# Reading a nanobody interface on a TfoX N-terminal domain protein

The target is a TfoX N-terminal domain-containing protein, possibly just one domain of it. The site spans several strands and their neighbouring loops, where methionines, leucines and tyrosines lie among basic side chains.

Target sequence: MATSKEGKDFILEQTSLLDCVTARPMMGEYLLYNDGLLFGGIYDERLLVKIVPENEKYNMEEVIPYKGAKPMYHLEETWNRELVRDIILDTCKGLPINTKK

Starting nanobody: DVQLVESGGGLVQPGGSLRLSCAASGFDFDNYHMGWFRQAPGKEREFIGAIFGASGYVYYAVSEKGRFTISRDNSKNTLYLQMNSLRPEDTAVYYCAAIDEDSLDFTYDEEYDYWGQGTLVTVSS

Predicted complex (target, then binder):
């Protein structure tokens, strides 16, 4: 039901092939941005990414991050940094280009 | 054009109740999360809570648990905030706001797309 700072730091380390991944605290969990584009988050120590057509090919499990939320994909293989990079980049490719907040 | 118009503010004694309304037009109300924020004099705007468009689930800021209730009436495109057991520290301008239902960052005011003008609530003897 929450993500520790240590869990967040570990997941950020697994994104190290990308230069601009940042995390922002939210309600005991973390939001994740790539160069200011919100692509997912860390929920209950799990790396989740938004569902887009571009990342369906990775066959990730759908999970509900919190009650009332839309499904997200669970990126389970966080030890594989090249896969993490590829999934994050493909996720961002599927998101609206002009919606930096 | 998108409009959010708050109403129902006013002067109330401590321990009293108020119901705020937010009338929405110009967008697909059901596809937006609706949030309530407030700003007390000299303070930063703070998140009160949000009600999800698709699921209707309500998230509240921890400090407001139990006194405030957020609801929506889709037939009237209207958002409500019921405030009970009001205290002087609840004195603030109350704002409704709308954020796209795909946004995960619904507690951060800078992420909201549309804002009302605010309605003043004063809690004083």
């Amino acid at each position: 039901m929450a993500t520790s700072k240590e869990g967040k730091d570990f997941i950020l380390e697994q994104t190290s092939l990308l230069d601009c991944v940042t995390a922002r605290p939210m309600m005991g969990e973390y939001l994740l941005y790539n160069d200011g584009l919100l692509f997912g988050g860390i929920y209950d120590e799990r790396l989740l990414v938004k569902i887009v057509p571009e990342n369906e090919k990775y066959n990730m499990e759908e999970v509900i991050p919190y009650k009332g939320a839309k499904p997200m994909y669970h990126l389970e293989e966080t030890w594989n940094r090249e896969l993490v990079r590829d999934i994050i980049l493909d996720t961002c490719k599927g998101l609206p280009i002009n919606t930096k907040k | 054009d998108v409009q959010l118009v708050e109403s129902g503010g006013g002067l109330v004694q401590p321990g009293g109740s108020l119901r705020l309304s937010c009338a929405a037009s110009g967008f697909d109300f059901d596809n937006y999360h609706m949030g309530w924020f407030r700003q007390a004099p000299g303070k930063e705007r703070e998140f009160i809570g949000a009600i999800f468009g698709a699921s209707g689930y309500v998230y509240y800021a921890v400090s407001e648990k139990g006194r405030f209730t957020i609801s929506r009436d889709n037939s009237k495109n209207t958002l409500y905030l019921q405030m009970n057991s009001l205290r002087p520290e609840d004195t603030a301008v109350y704002y409704c706001a709308a954020i796209d239902e795909d946004s995960l960052d619904f507690t951060y005011d800078e992420e909201y797309d549309y804002w009302g003008q605010g309605t003043l609530v004063t809690v004083s003897s």

All structures and outcomes here are computed rather than measured, so real binding may differ. Numbering runs sequentially along each chain, without an antibody scheme, and residues belong to the binder unless marked as the target's. Each variant is built on and compared with the working design, meaning the best so far.

## CDR3 and the target's strands

In comparison to the starting design, the binder carrying E101->F, L104->I and E110->Y shows a large loss of predicted affinity. Beforehand, E101 grazes target K70, L104 rests against target L38, G40, K50 and M72, and E110 forms a salt bridge with target R24. The variant cannot be placed reliably, so lost charge pairing and altered shape are only candidate causes.

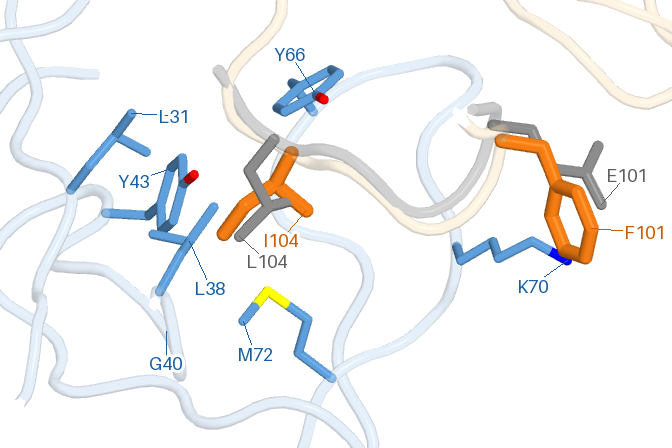
L104->I and E101->F near target L38, G40, K70 and M72, with old side chains gray, new ones orange and target residues blue. These views use one predicted model apiece and draw its polar contacts as dashes; the description keeps to bonds found in a majority of the models.

So here's the deal with the D105->G variant: it is predicted to bind better. D105 lies against target L38, whereas glycine only brushes target M26, L31 and L38. Removing a carboxylate from this greasy patch probably helps, as may the extra backbone freedom. Meanwhile, E111 trades its salt bridge with target R24 for a hydrogen bond to target Y33. This becomes the working design.

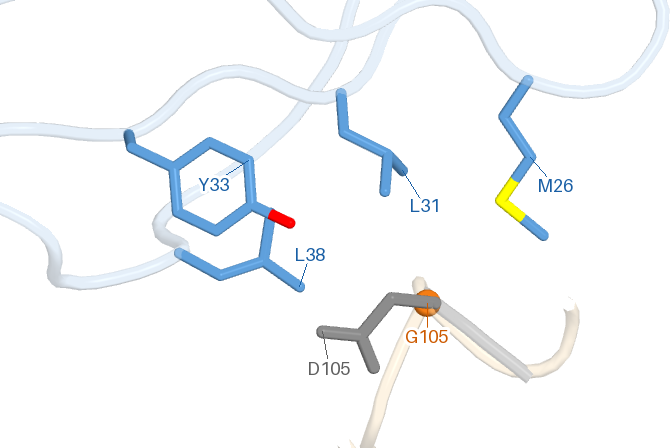
D105->G beside target M26, L31, Y33 and L38.

E101->D and Y108->D, applied together, yield a much looser binder in the prediction. E101 pairs with target K70, while Y108 covers target R24, M26 and L31 and hydrogen-bonds to the backbone of target P25. No dependable complex emerges. Aspartate seems a poor replacement for that broad ring, though the shorter reach at 101 may also matter.

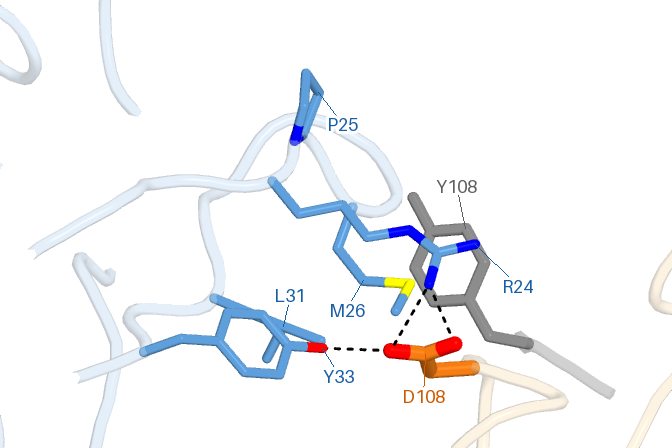
Y108->D among target R24, P25, M26 and L31.

## CDR2 and CDR3 around the target's methionines and loop

Compared with the working design, the binder carrying Y59->F and F106->I shows a steep drop in computed affinity. Y59 in CDR2 and F106 in CDR3 both contact target M27 and Y66. Y59 also hydrogen-bonds to the backbone of target K67, and F106 reaches target M26. A hydroxyl and an aromatic ring disappear together, and with the new arrangement uncertain, neither can be singled out.

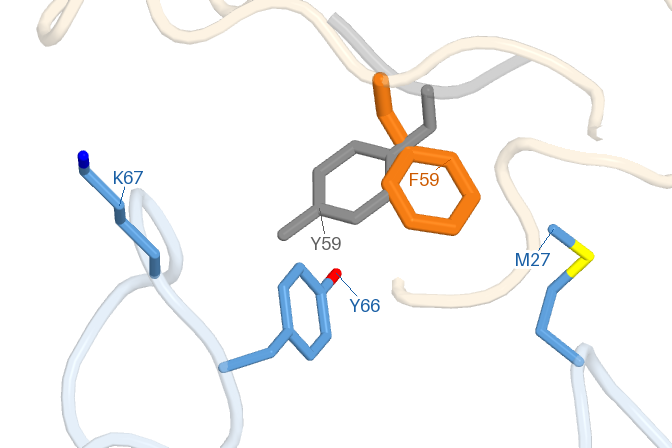
Y59->F beside target M27, Y66 and K67.

Here's the deal with Y59->E, F106->Y and E110->Y: this variant is expected to bind far worse. Its contacts cannot be read with confidence. Chemically, it puts a charge where Y59 meets target M27 and Y66, adds a hydroxyl to the ring at 106, and removes an acidic partner of target R24. Any of these could contribute.

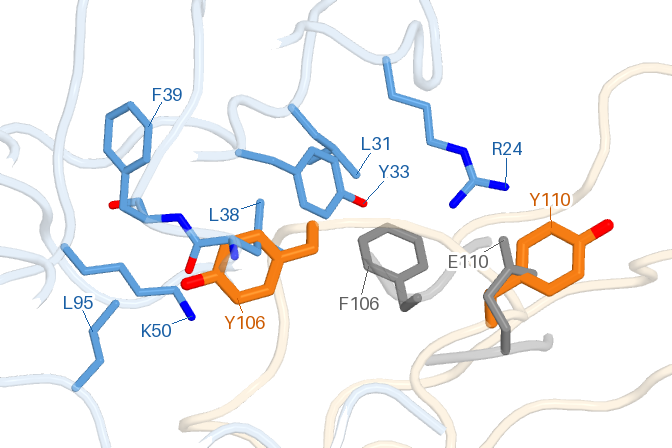
F106->Y and E110->Y laid onto the earlier design's pose, with target R24, L31, Y33, L38 and K50.

G105->D, Y108->D and D113->Y, all in CDR3, yield a far looser modelled binder. They return the acid near target L38, strip the ring from target R24, M26 and L31, and remove the charge that pairs D113 with target K101. The binding geometry is unresolved, but acids facing a largely hydrophobic surface are a plausible liability.

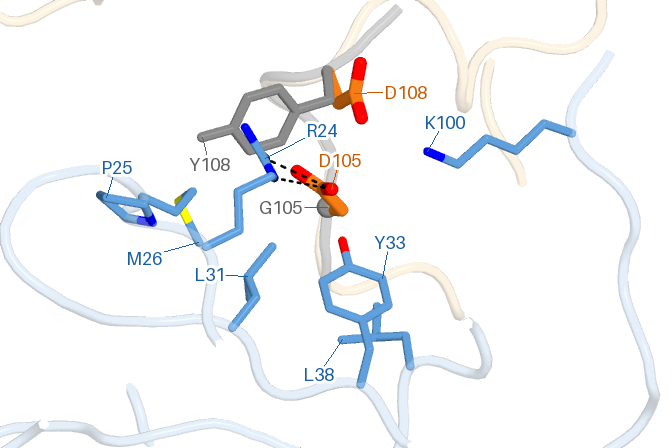
Y108->D and G105->D near target R24, M26, L31 and L38.

Relative to the working design, the binder carrying Y59->I and F106->Y shows a loss of predicted affinity. I59 only skims target M27, giving up target Y66 and the backbone bond to target K67. Y106 keeps target M26 and Y66 but loses target M27. Thinner packing around that methionine may be part of the cost.

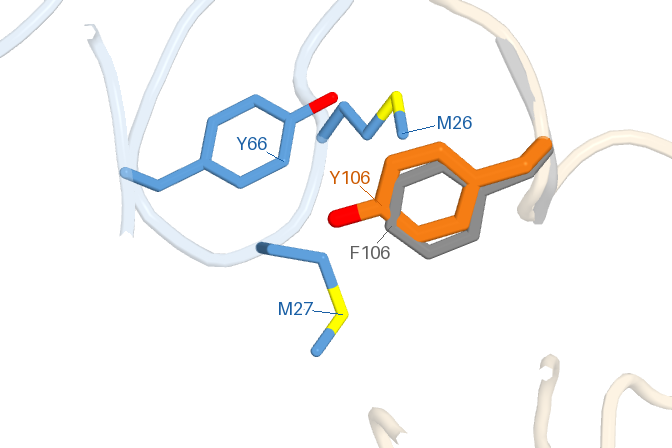
F106->Y against target M26, M27 and Y66.

The story with F52->P in CDR2 is that it is predicted to bind worse. F52 leans on target Y66 and G68, while proline reaches only the glycine. S55 and Y57 also stop packing against target G68, although H33 gains a hydrogen bond to target Y66. Proline's constrained backbone may be shifting CDR2 against the target loop.

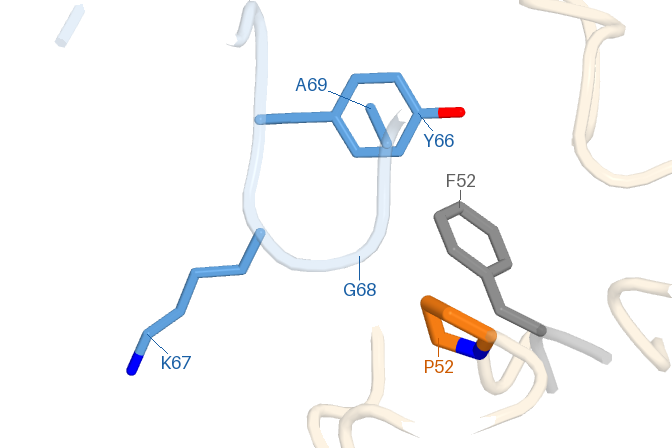
F52->P beside target Y66, K67, G68 and A69.

Y59->I, applied alone, yields a looser binder by prediction. Isoleucine still contacts target M27 and Y66, but the hydrogen bond to the backbone of target K67 is gone. Hydrophobic contact apparently does only part of tyrosine's job here.

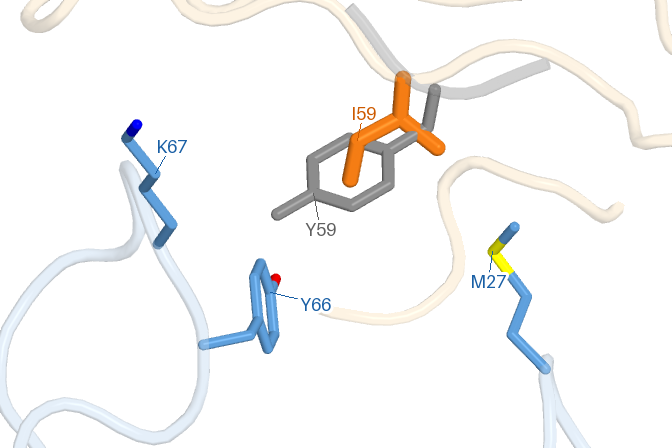
Y59->I with target M27, Y66 and K67.

Against the working design, the binder carrying G105->A and F106->T shows a large fall in expected affinity. G105 sits lightly by target M26, L31 and L38, and F106 spans target M26, M27 and Y66. No trustworthy placement results. Small, polar threonine probably cannot fill the ring's space, and the added methyl at 105 might crowd the loop.

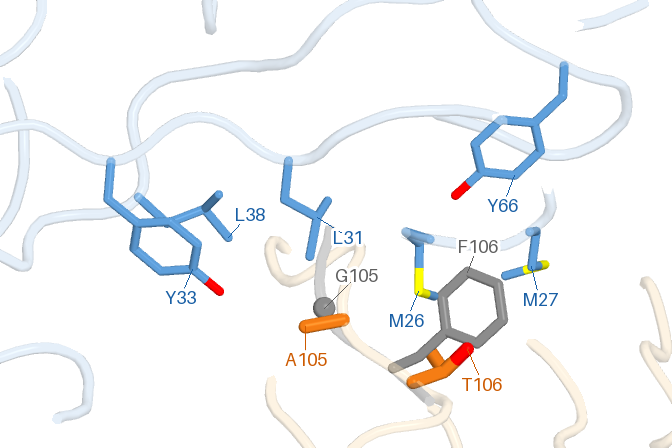
F106->T and G105->A near target M26, M27, L31, L38 and Y66.

Here's how it goes with L104->V: the variant is modelled to bind worse. Leucine reaches from CDR3 to target G40, K50 and M72, whereas valine meets target L31 and L38 instead. Both are hydrophobic, so leucine's length and shape seem to matter over the space left by the target's glycine.

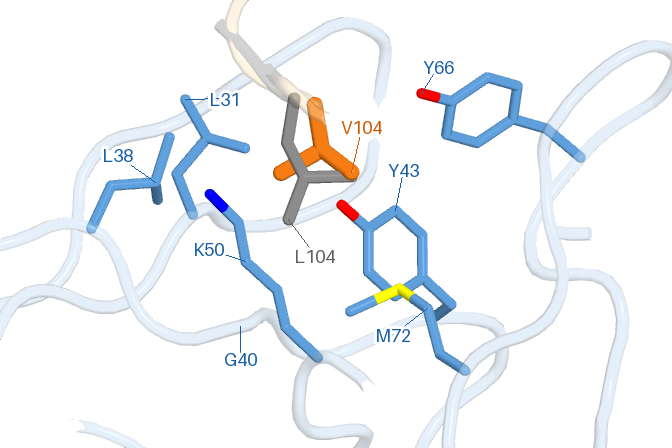
L104->V among target L31, L38, G40, K50 and M72.

Y59->W, applied to this binder, yields weaker predicted binding. Tryptophan retains the packing against target M27 and Y66 and even the backbone hydrogen bond to target K67. The contacts don't explain the loss, but evidently that bond alone is not enough to match tyrosine.

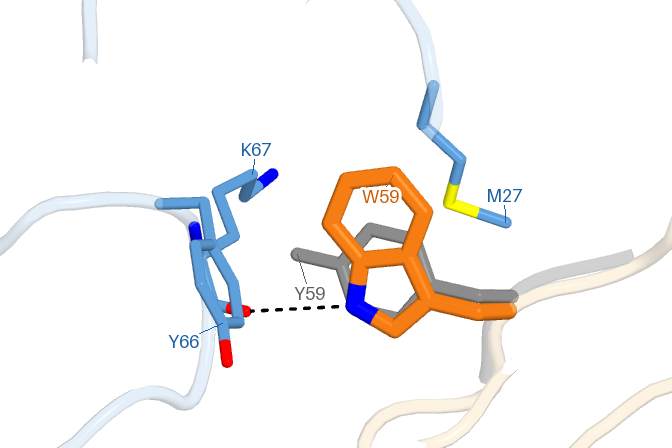
Y59->W next to target M27, Y66 and K67.

In comparison to the working design, the binder carrying Y57->L, F106->V and Y108->E shows much lower computed affinity. Y57 in CDR2 lies along target K67 and G68, while F106 and Y108 share target M26 within their wider footprints. The variant finds no convincing orientation. Losing so much aromatic surface is a likely cause, though the individual effects cannot be separated.

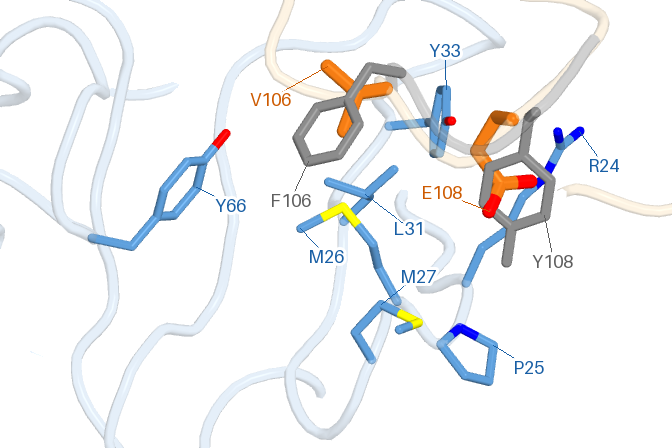
Y108->E and F106->V near target R24, M26, M27, L31 and Y66.

## The interface rim and the flanks of CDR3

So here's the deal with T107->G plus E110->D: the variant is predicted to bind better. T107 contacts target M26 and M27, whereas glycine just grazes target M26. D110 preserves the salt bridge to target R24, and E111 regains its own. A more flexible loop or a shorter acid may let the acids settle around the arginine, but the credit cannot be divided. Both substitutions are carried forward.

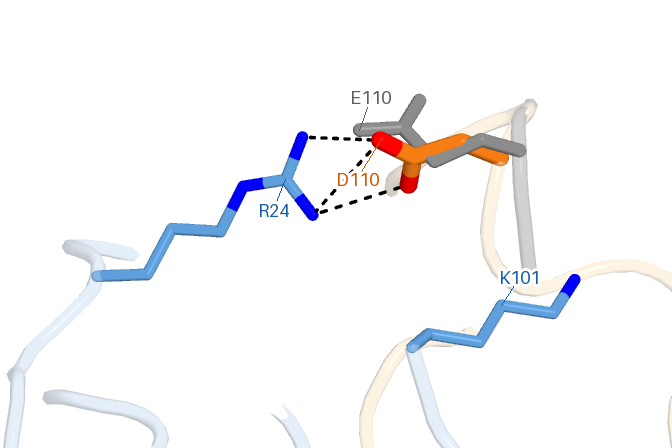
E110->D with target R24 and K101.

F52->L and G53->A in CDR2, applied with S103->N in CDR3, yield a tighter modelled binder. L52 keeps target G68 but here loses target Y66. Position 53 has no lasting target contact either way, and 103 goes from brushing target L38 and K50 to brushing only the leucine. These contacts offer no clear reason for the gain. All three substitutions join the working design.

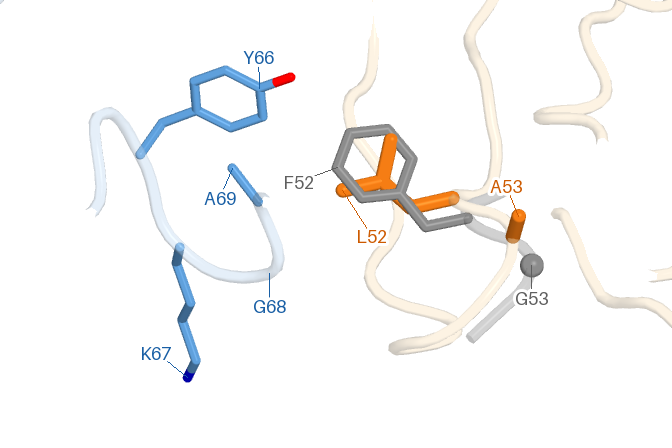
F52->L and G53->A beside target Y66, K67, G68 and A69.

Compared with that working design, the binder carrying I99->T shows a gain in predicted affinity. This position near the start of CDR3 makes no consistent target contact before or after. An indirect effect on the loop from the smaller, more polar side chain is possible, though speculative. T99 is kept.

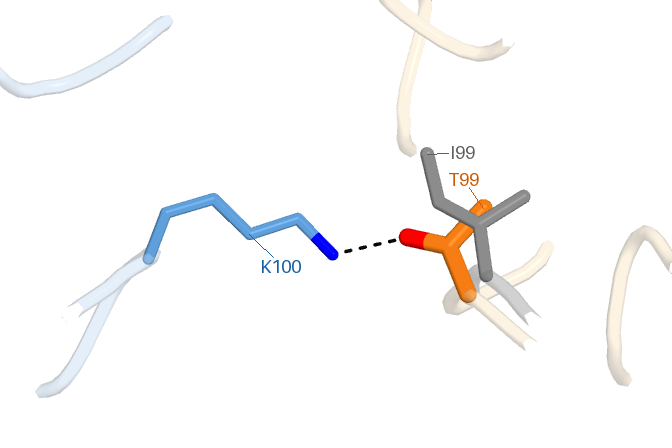
I99->T shown with target K100.

The deal with E111->Q is that it is expected to bind worse. E111 forms a salt bridge with target R24 and a hydrogen bond with target Y33. Glutamine loses both and bonds to the backbone of target K101 instead. Since the side chains are similar in size, the missing charge is the likely cause.

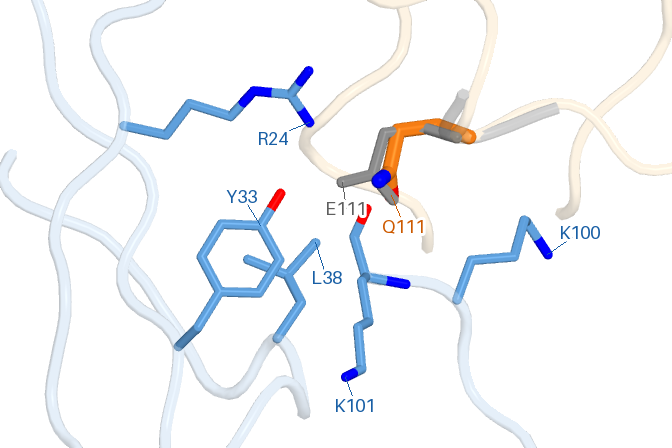
E111->Q near target R24, Y33 and K101.

E111->Y, applied to the same design, yields a far looser binder in the prediction. Tyrosine hydrogen-bonds to target R24 and Y33 and lies against both, as well as target K101, but it cannot supply the salt bridge. Added contact apparently does not compensate for lost charge, and the bulk may bring its own cost.

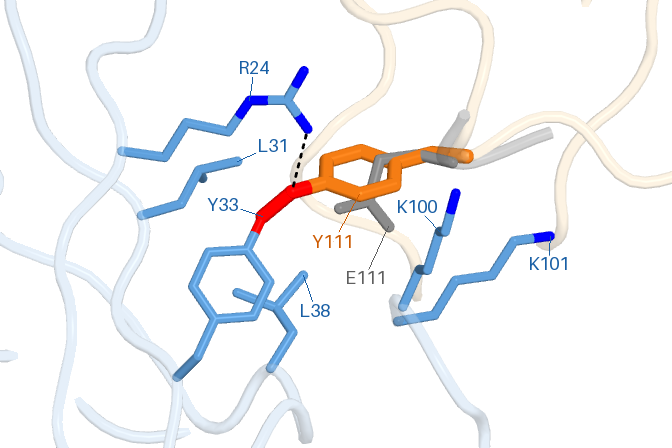
E111->Y among target R24, Y33, L38 and K101.

Next to the working design, the binder carrying D113->E shows essentially no change in predicted affinity. At this stage neither acid holds a steady target contact from the end of CDR3, which is consistent with the extra methylene mattering little. D113 stays.

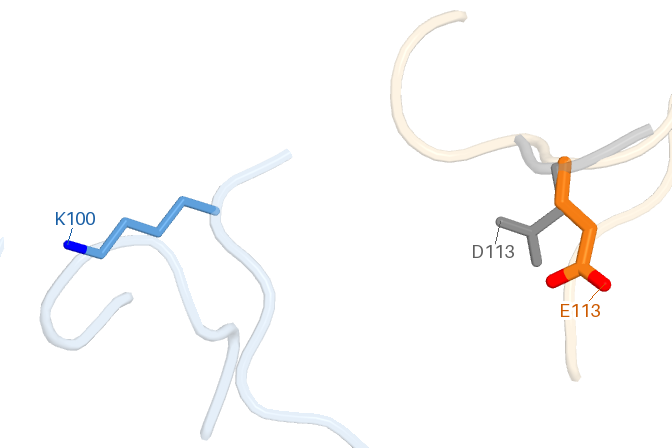
D113->E shown with target K100.

## The interface as a whole

The best design overall carries F52->L, G53->A, I99->T, S103->N, D105->G, T107->G and E110->D. It is predicted to bind far better than the starting nanobody, with a confidently modelled interface.

Final sequence: DVQLVESGGGLVQPGGSLRLSCAASGFDFDNYHMGWFRQAPGKEREFIGAILAASGYVYYAVSEKGRFTISRDNSKNTLYLQMNSLRPEDTAVYYCAATDEDNLGFGYDDEYDYWGQGTLVTVSS

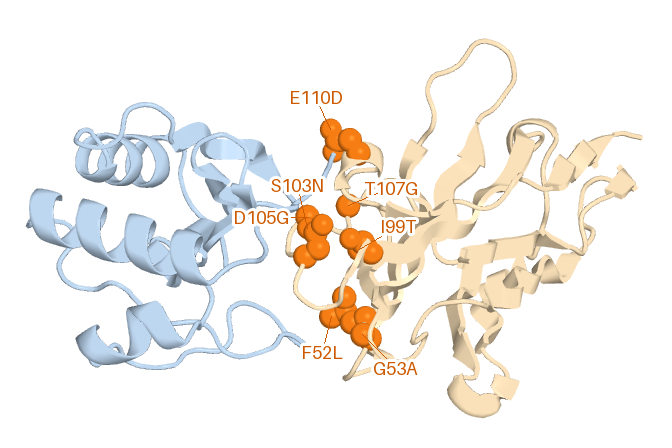
The final complex, with the target pale blue, the binder pale orange and side chains that differ from the start as orange spheres.

For this target, the predictions favor a hydrophobic, aromatic centre. F106 covers target M26, M27 and Y66, while Y108 covers target R24, P25, M26 and L31, although both rings are changed only alongside other positions. Single substitutions support leucine over valine at 104, against target G40, K50 and M72, and tyrosine over isoleucine or tryptophan at 59, where packing combines with a backbone hydrogen bond. In the final model, L52, S55 and Y57 line the target's Y66 to G68 loop, and framework F47 meets target M27.

Around that centre, the predictions favor acids facing the target's bases: E101 and D102 at target K70, and D110 and E111 at target R24, with the clearest evidence at 111. They also favor glycine over aspartate at 105, threonine over isoleucine at 99, and G107 together with D110. They argue against proline at 52, neutral replacements at 111, acids on the hydrophobic patch, and combinations that trade the central rings for smaller or charged side chains.